# Fitting a minibinder to a DtxR-type protein

A protein surface that mixes oily and charged side chains poses a chemical problem. A binder can gain by shielding the oily groups from water, but any charge it buries along the way needs a partner. Here a 91-residue minibinder meets such a surface, a mostly helical site on an HTH DtxR-type domain-containing protein from Thermoprotei.

Target sequence: MERGSYENLYSVMRRGHNRKERRKTTVEEYLETIHELEKHVGWVRTKDLSRVLNIKPSSITKTLKKLHSEGLIIYEKYRGARLSRAGLEAINKLVRKHRVLAELLKEAGLSEIDAQAEAERLEHLVPDYLVEYLEKFIIRYREMLRKCEGEGSGTL

Starting binder: EDERSDRLLRLLKALFMLFLEAIKNGELTFKEAQYFAEILIILARRLSGSQKEEFAEFVEDTADDYGFDDDDDDNDEVYSFFKFLIEFLRR

Predicted complex (target, then binder):
Amino acid sequence: MERGSYENLYSVMRRGHNRKERRKTTVEEYLETIHELEKHVGWVRTKDLSRVLNIKPSSITKTLKKLHSEGLIIYEKYRGARLSRAGLEAINKLVRKHRVLAELLKEAGLSEIDAQAEAERLEHLVPDYLVEYLEKFIIRYREMLRKCEGEGSGTL
Amino acid sequence: EDERSDRLLRLLKALFMLFLEAIKNGELTFKEAQYFAEILIILARRLSGSQKEEFAEFVEDTADDYGFDDDDDDNDEVYSFFKFLIEFLRR
């Protein structure tokens, strides 16, 4: 009984509303920006990130060293940064999570604009392991709706 | 607008049933499913007042029909969630 289920749910519900927007640039925002810029420049320099993110170069350098030590980027002094394989996989997971959440919300009847906005909010709350369950749910739910409209294939 | 609310209520009922089935069938532990329950709460917030009451009644009826065993410790956490969800929907 004292497992704190209510407190966990309550803290998640408050997290997105009680925080000031963008006090710090997230790891995801750094990786997304590196990913977009590297398509054009190959190696993303601190000055490129400073301009796009509007963050001091010293803070960017500190974050890049951290991301490098975590294996999410390849960082070479004087050359800049590129996504590692792990960094690219992290971005691909985020894109998939956003897509699945937006699809769920559109299935719930939200407009495209509202679904995209809410999916952006939810992607920071929903753990990665639930994305597969939600994706399977959407597929099964759509099949259920089709069976109700026009004789489904009840036999395999 | 009301059409969109009807779709939301329908989806929420289906999502709630899949949540329960996942726990009862052992596909997810309650801890793993807890974050799935968070999605239910976030979406339920968007229901109209009358639809929140309709969903609360659905949750109550489903909990009564589902027949969790008294000997299972997971039942206490699931019942606590039902109670929380119903109170959330009814304020």

All the structures are computed, and every verdict on binding comes from assessing those models, with nothing measured. Each variant is built on, and compared with, the working design, meaning the best so far. Changes are always in the binder, and residues of the target are marked as such.

## 1. Positions 7, 8 and 42

Problem: Do Arg7 to His, Leu8 to Trp and Ile42 to Phe tend to improve or spoil binding?

Solution: They are predicted to spoil it badly, so the starting design stays. Originally, Arg7 and Leu8 in the first helix hydrogen-bond to the target's backbone from Lys106 to Ala108, and Ile42 in the second helix rests on target Leu122. The variant cannot be placed reliably. The bulky rings may not fit, but there are no contacts to confirm that.

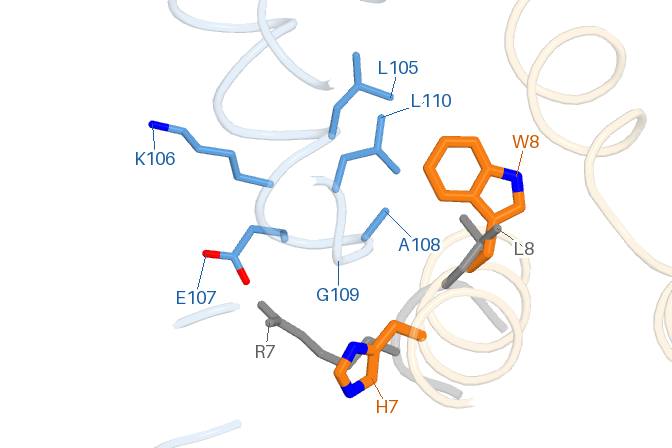
Arg7 to His and Leu8 to Trp near target Lys106, Glu107 and Ala108, with old side chains gray, new ones orange and the target blue. Throughout, dashed lines are the polar contacts of just the one model drawn; only those that persist from model to model count as bonds in the text.

## 2. Positions 18, 36 and 42

Problem: Imagine a version with Leu18 to Asp, Phe36 to Met and Ile42 to Thr. How would its affinity compare?

Solution: Predicted affinity is higher, and this becomes the working design. Asp18 keeps leucine's contact with target Phe137, while adding a salt bridge to target Arg140 and hydrogen bonds to target Tyr133. Met36 retains target Leu130 and Leu134 and also reaches Tyr133. Thr42 stays on target Leu122, touches Glu118 and hydrogen-bonds to Arg121. Polar groups finding polar partners may explain the gain, though no change is tested alone.

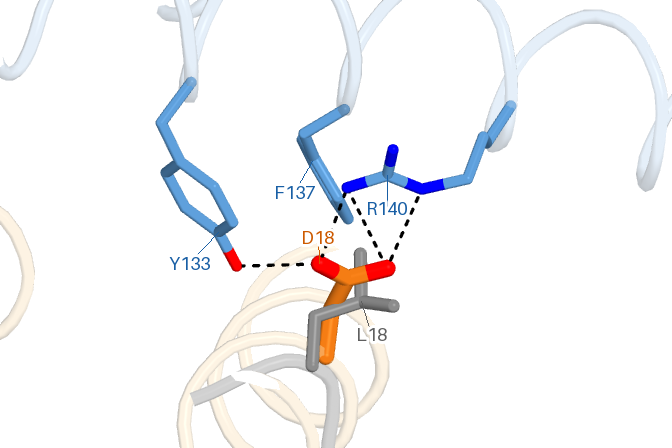
Leu18 to Asp beside target Tyr133, Phe137 and Arg140.

## 3. Positions 7 and 14

Problem: Would a variant with Arg7 to Met and Ala14 to Trp bind better or worse?

Solution: Neither; the prediction is about the same, and the working design stands. Position 7 only grazes the target with either side chain. Trp14 adds target Met144 to alanine's contacts with Phe137 and Tyr141, so a large ring seems to fit without helping.

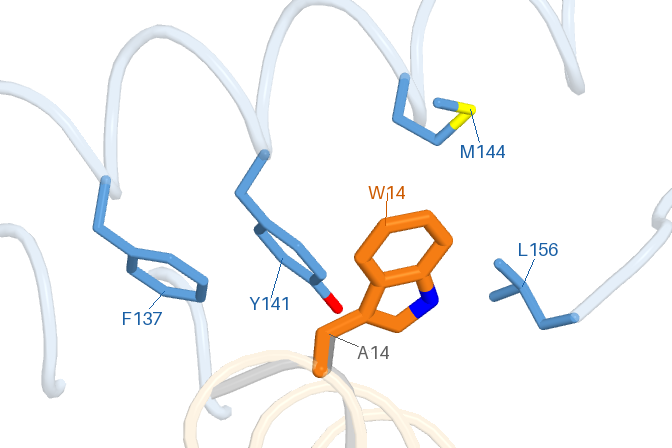
Ala14 to Trp beside target Phe137, Tyr141 and Met144.

## 4. Positions 28, 32 and 42

Problem: How would Leu28 to Ile, Glu32 to Asp and Thr42 to Val change the interaction?

Solution: They likely leave the modelled strength unchanged, and none is kept. Loop residue 28 still leans on target Tyr133, and Asp32 gains a hydrogen bond to target Tyr129. Val42 packs like threonine but lacks the hydroxyl that bonds to target Arg121. That bond is either dispensable or offset.

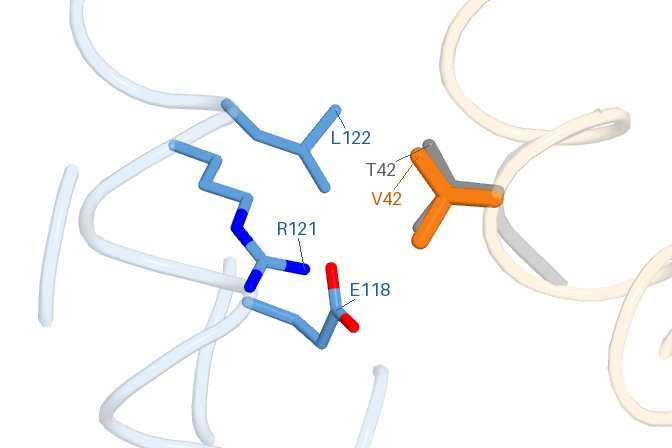
Thr42 to Val beside target Glu118, Arg121 and Leu122.

## 5. Positions 31 and 75

Problem: Does a variant with Lys31 to Asp and Asn75 to Asp hold on more tightly?

Solution: Seemingly not; its predicted grip stays similar, and it is set aside. Position 31 just brushes target Tyr129, and position 75 in the fourth helix makes no lasting contact. The new charges probably face water.

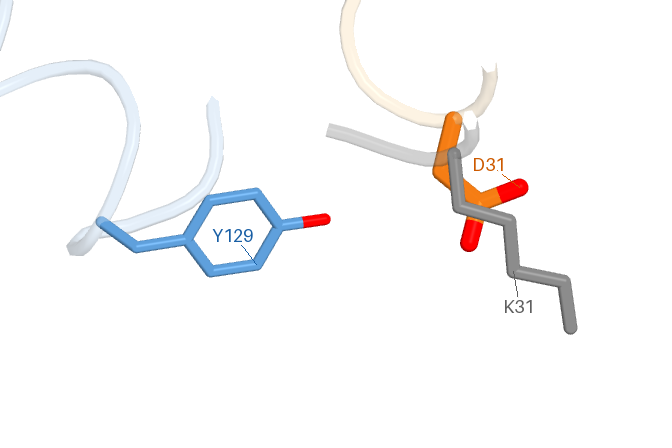
Lys31 to Asp near target Tyr129.

## 6. Positions 11 and 15

Problem: Do Leu11 to Lys and Leu15 to Ile tend to help or harm binding?

Solution: They are predicted to harm it severely, and both are dropped. Leu11 nestles among target Leu104, Glu107, Ala108 and Tyr141, whereas Lys11 keeps only Ala108. Its neighbors Arg10 and Ala14 lose contacts too. Ile15 still meets target Phe137, so the likelier cause is lysine's charge in a largely oily pocket.

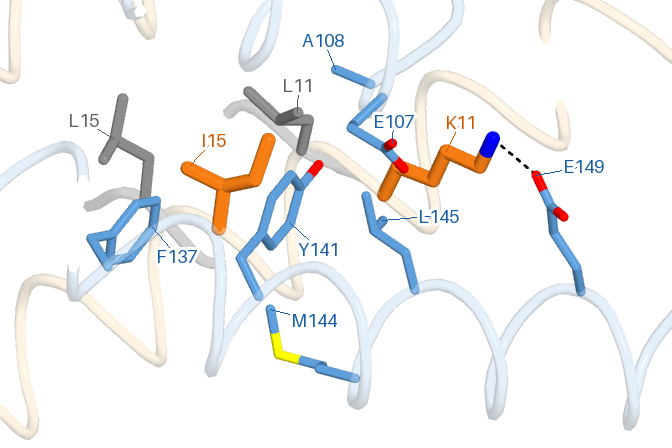
Leu11 to Lys and Leu15 to Ile near target Ala108, Phe137 and Tyr141.

## 7. Positions 10 and 38

Problem: Suppose the only differences are Arg10 to His and Glu38 to Lys. How does affinity compare?

Solution: Computed affinity is comparable, so the working design stays. His10 preserves arginine's hydrogen bond to target Tyr141 and packs there instead of on Leu145. Lys38 settles against target Leu125, which glutamate hardly reaches, while Thr42 loses its bond to target Arg121. Gains and losses may cancel.

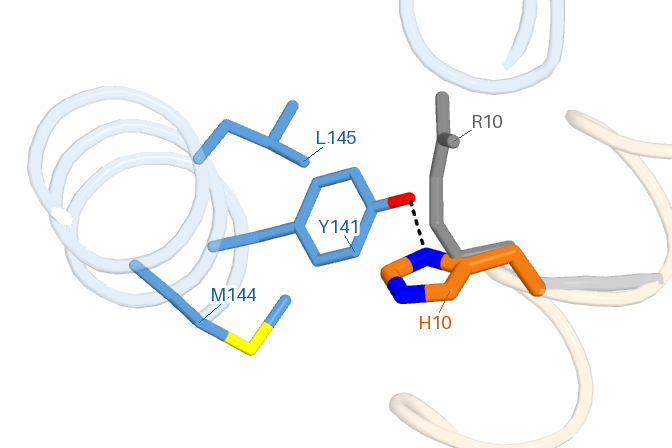
Arg10 to His beside target Tyr141, Met144 and Leu145.

## 8. Positions 7 and 42

Problem: Is a variant with Arg7 to Ala and Thr42 to Gln a better or worse binder?

Solution: Neither, by prediction, and it is not carried forward. Ala7 skims the target much as arginine does. Gln42 gives up target Glu118, but its amide takes over the hydrogen bond to Arg121 and it still covers Leu122.

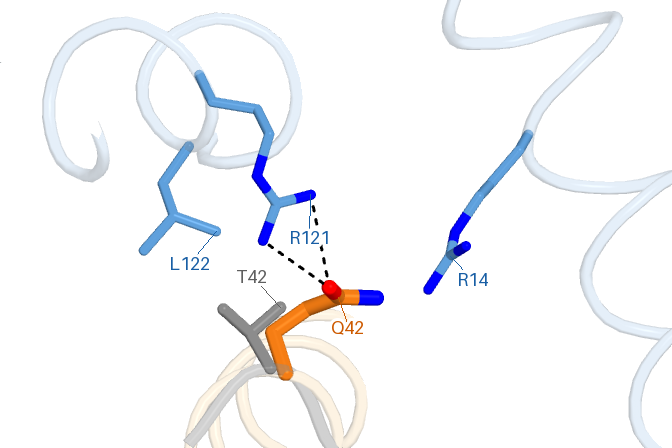
Thr42 to Gln beside target Arg121 and Leu122.

## 9. Positions 7, 36 and 38

Problem: What would Arg7 to Lys, Met36 to Leu and Glu38 to Ser do to the interaction?

Solution: Little change is expected, and the working design remains. Lys7 rests on target Gly109, and Ser38 loses what was only a glancing contact. Leu36 covers target Leu130, Tyr133 and Leu134 just as methionine does, a like-for-like hydrophobic exchange.

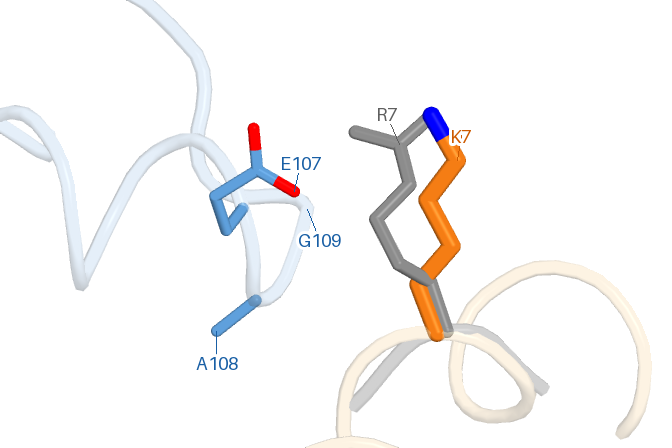
Arg7 to Lys beside target Glu107, Ala108 and Gly109.

## 10. Positions 15, 18 and 39

Problem: Do Leu15 to Val, Asp18 to Asn and Ile39 to Met give a tighter hold?

Solution: Seemingly not; the predicted grip loosens, and the variant is dropped. Val15 still touches target Phe137. Neutral Asn18 loses the salt bridge to target Arg140 and the side-chain hydrogen bond to Tyr133. Met39 adds target Leu104 and Leu122 to isoleucine's Val126 and Leu134. The lost polar links may outweigh that packing, or methionine may crowd the site.

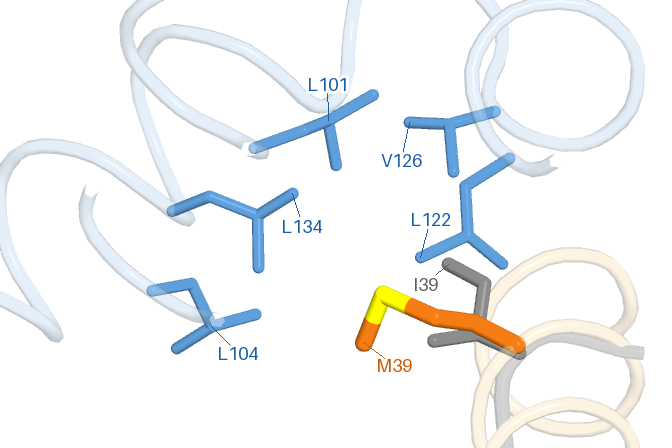
Ile39 to Met among target Leu104, Leu122, Val126 and Leu134.

## 11. Positions 27 and 46

Problem: Do Glu27 to Asp and Arg46 to Glu tend to improve or spoil binding?

Solution: They seem to do neither in the model, and are not kept. Asp27 gains a backbone hydrogen bond to target Tyr129. Glu46 abandons arginine's packing on target Leu110 and its salt bridges to Asp114 and Glu118. Those bridges may be worth little because water competes for exposed charges.

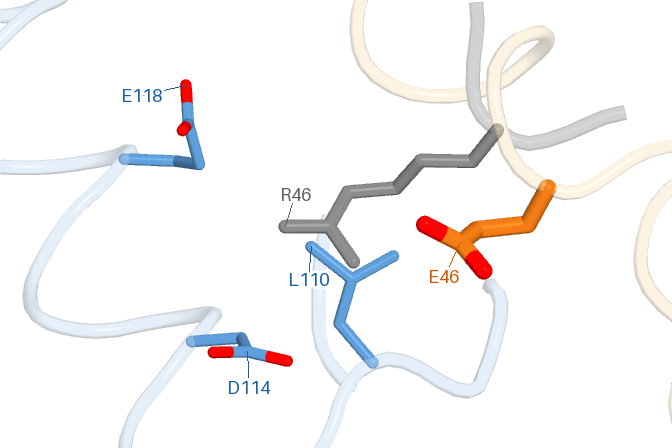
Arg46 to Glu near target Leu110, Asp114 and Glu118.

## 12. Positions 15 and 36

Problem: Picture a version with Leu15 to Phe and Met36 to Gln. Where does its affinity fall?

Solution: Predicted affinity is roughly unchanged, so the working design stands. Phe15 reaches target Leu134 as well as Phe137. Polar Gln36 withdraws from target Leu130 and Leu134, keeping Tyr133. The larger ring may make up for that retreat.

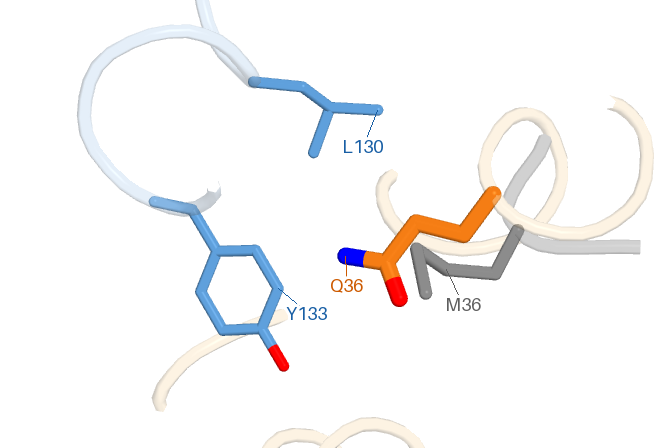
Met36 to Gln near target Leu130 and Tyr133.

## 13. Positions 18, 31 and 42

Problem: Say we are thinking of ordering a variant with Asp18 to Tyr, Lys31 to Ala and Thr42 to Gln. Should we expect it to outdo the working design or fall behind?

Solution: Neither; modelled binding is about the same, and none of the changes is adopted. Tyr18 trades the salt bridge for packing on target Tyr133, Phe137 and Arg140, and hydrogen-bonds to the Tyr133 backbone. The binder's Glu21 now pairs with Arg140, which may compensate. Ala31 remains peripheral, and Gln42 again bonds to target Arg121.

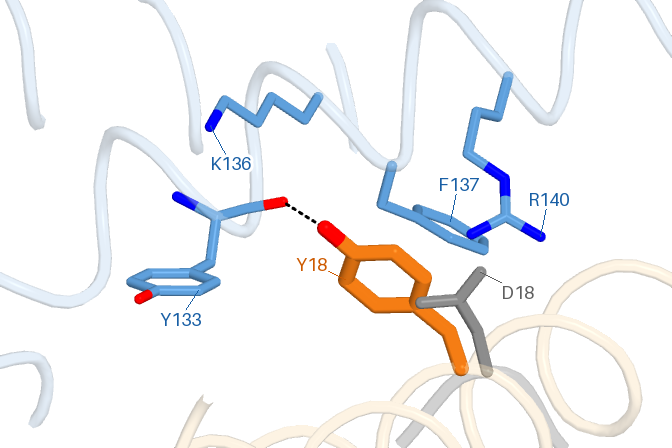
Asp18 to Tyr beside target Tyr133, Phe137 and Arg140.

## 14. Positions 27 and 42

Problem: How would Glu27 to Asp and Thr42 to Asn affect the interaction?

Solution: They likely leave its predicted strength alone, and the working design stays. Asp27 makes no lasting contact this time. Asn42 keeps target Leu122 but loses Glu118 and Arg121, again suggesting that threonine's hydrogen bond is optional.

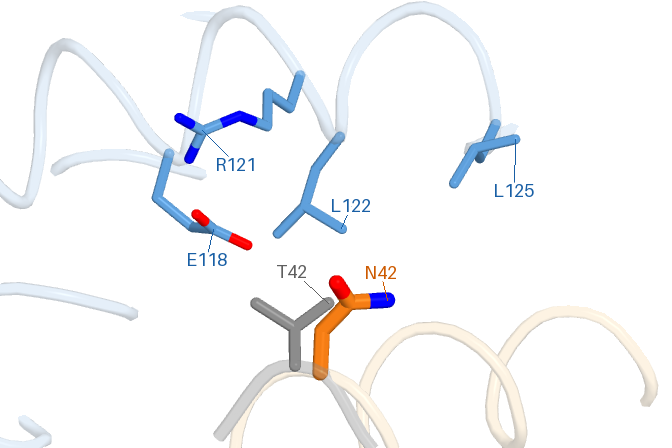
Thr42 to Asn near target Glu118, Arg121 and Leu122.

## 15. Positions 11 and 32

Problem: Does a variant with Leu11 to Phe and Glu32 to Trp hold on more tightly?

Solution: Seemingly yes; its predicted grip tightens, and it becomes the working design. Phe11 keeps leucine's partners and adds target Phe137, so its ring meets both that residue and Tyr141. Trp32 extends glutamate's contact with target Tyr129 onto Pro127. Both plausibly bury more nonpolar surface, outweighing Arg10's lost contacts, though their shares cannot be separated.

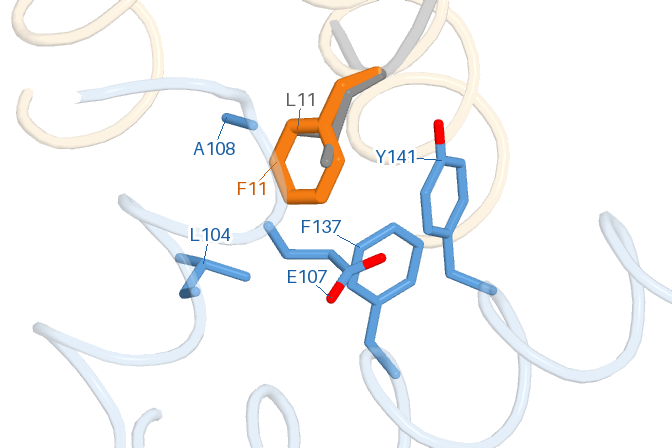
Leu11 to Phe among target Leu104, Ala108, Phe137 and Tyr141.

## 16. Positions 10, 43 and 77

Problem: Do Arg10 to Ile, Leu43 to Tyr and Glu77 to Ile tend to help or harm binding?

Solution: They are predicted to harm it, and are discarded. Position 10 is marginal before and after, and position 77 stays off the interface. Tyr43 adds target Leu104 to leucine's Leu105 and Ala108. Its bulk or hydroxyl may sit poorly there, but the contacts alone do not explain the decline.

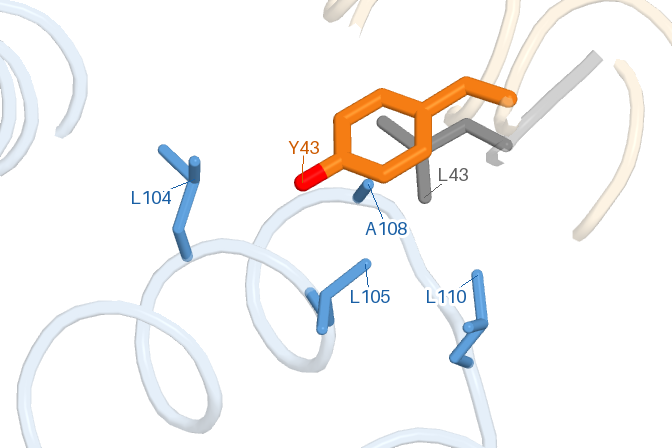
Leu43 to Tyr beside target Leu104, Leu105 and Ala108.

## 17. Positions 11, 35 and 88

Problem: Imagine a version with Phe11 to Gln, Tyr35 to Pro and Phe88 to Lys. How would its affinity compare?

Solution: Expected affinity is lower, so the working design remains. Gln11 hydrogen-bonds to the backbone of target Leu104 and Ala108, but loses packing on Leu104 and Phe137, probably a poor trade. Pro35 still touches target Pro127, although proline can disturb a helix. Position 88 stays clear of the target, so any effect there is probably on the binder's fold.

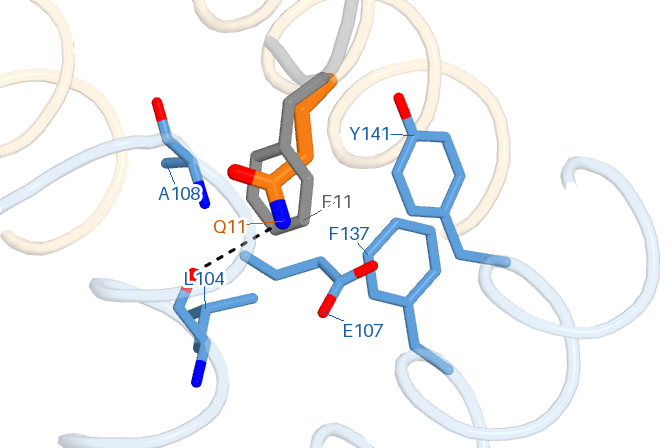
Phe11 to Gln among target Leu104, Ala108, Phe137 and Tyr141.

## 18. Positions 8, 19 and 41

Problem: Would a variant with Leu8 to Arg, Phe19 to Val and Ile41 to Arg bind better or worse?

Solution: Worse; predicted binding drops, and the changes are left out. Arg8 gains a hydrogen bond to the backbone of target Gly109, and position 41 has no stable contact either way. Val19 keeps the backbone bond to target Tyr133 and now packs against it, while the binder's Asp18 loses its own packing there. These small shifts offer no clear explanation; removing hydrophobic side chains may unsettle the binder itself.

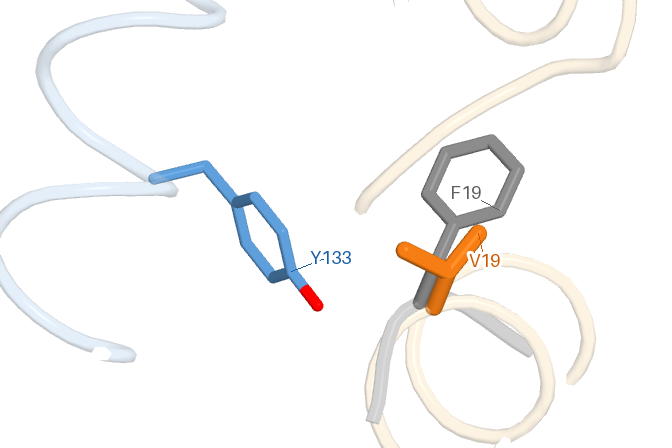
Phe19 to Val beside target Tyr133.

## The resulting design

The best design is variant 15, which carries Leu11 to Phe, Leu18 to Asp, Glu32 to Trp, Phe36 to Met and Ile42 to Thr. It is predicted to bind far better than the start, with a confidently modelled interface.

Final binder: EDERSDRLLRFLKALFMDFLEAIKNGELTFKWAQYMAEILITLARRLSGSQKEEFAEFVEDTADDYGFDDDDDDNDEVYSFFKFLIEFLRR

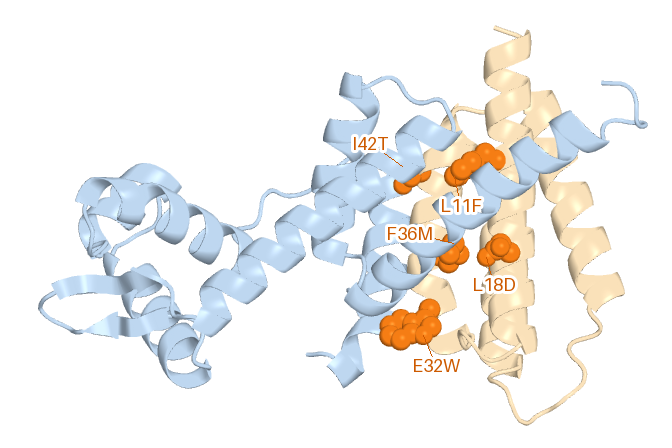
The final complex, with the target pale blue, the binder pale orange and side chains that differ from the start as orange spheres.

## What this target wants

The predictions favor a large hydrophobic side chain at binder position 11, among target Leu104, Ala108, Phe137 and Tyr141. They favor a residue at 18 that engages target Tyr133 and Arg140, with aspartate and tyrosine both serving. Tryptophan at 32, over target Pro127 and Tyr129, belongs to the best combination. Nonpolar residues at 15, 36, 39 and 43 complete the packing, though 36 also accepts glutamine alongside Phe15.

Position 42 takes threonine, valine, glutamine or asparagine against target Leu122. Positions 31, 38 and 46 appear forgiving, as does 7 with methionine, alanine or lysine.

Because the changes come in groups, the warnings are inferences. The predictions argue most consistently against charged or polar residues at 11. They also counsel caution with asparagine at 18, bulky rings at 8, 42 and 43, proline at 35, and removing hydrophobic residues that may support the binder's own fold.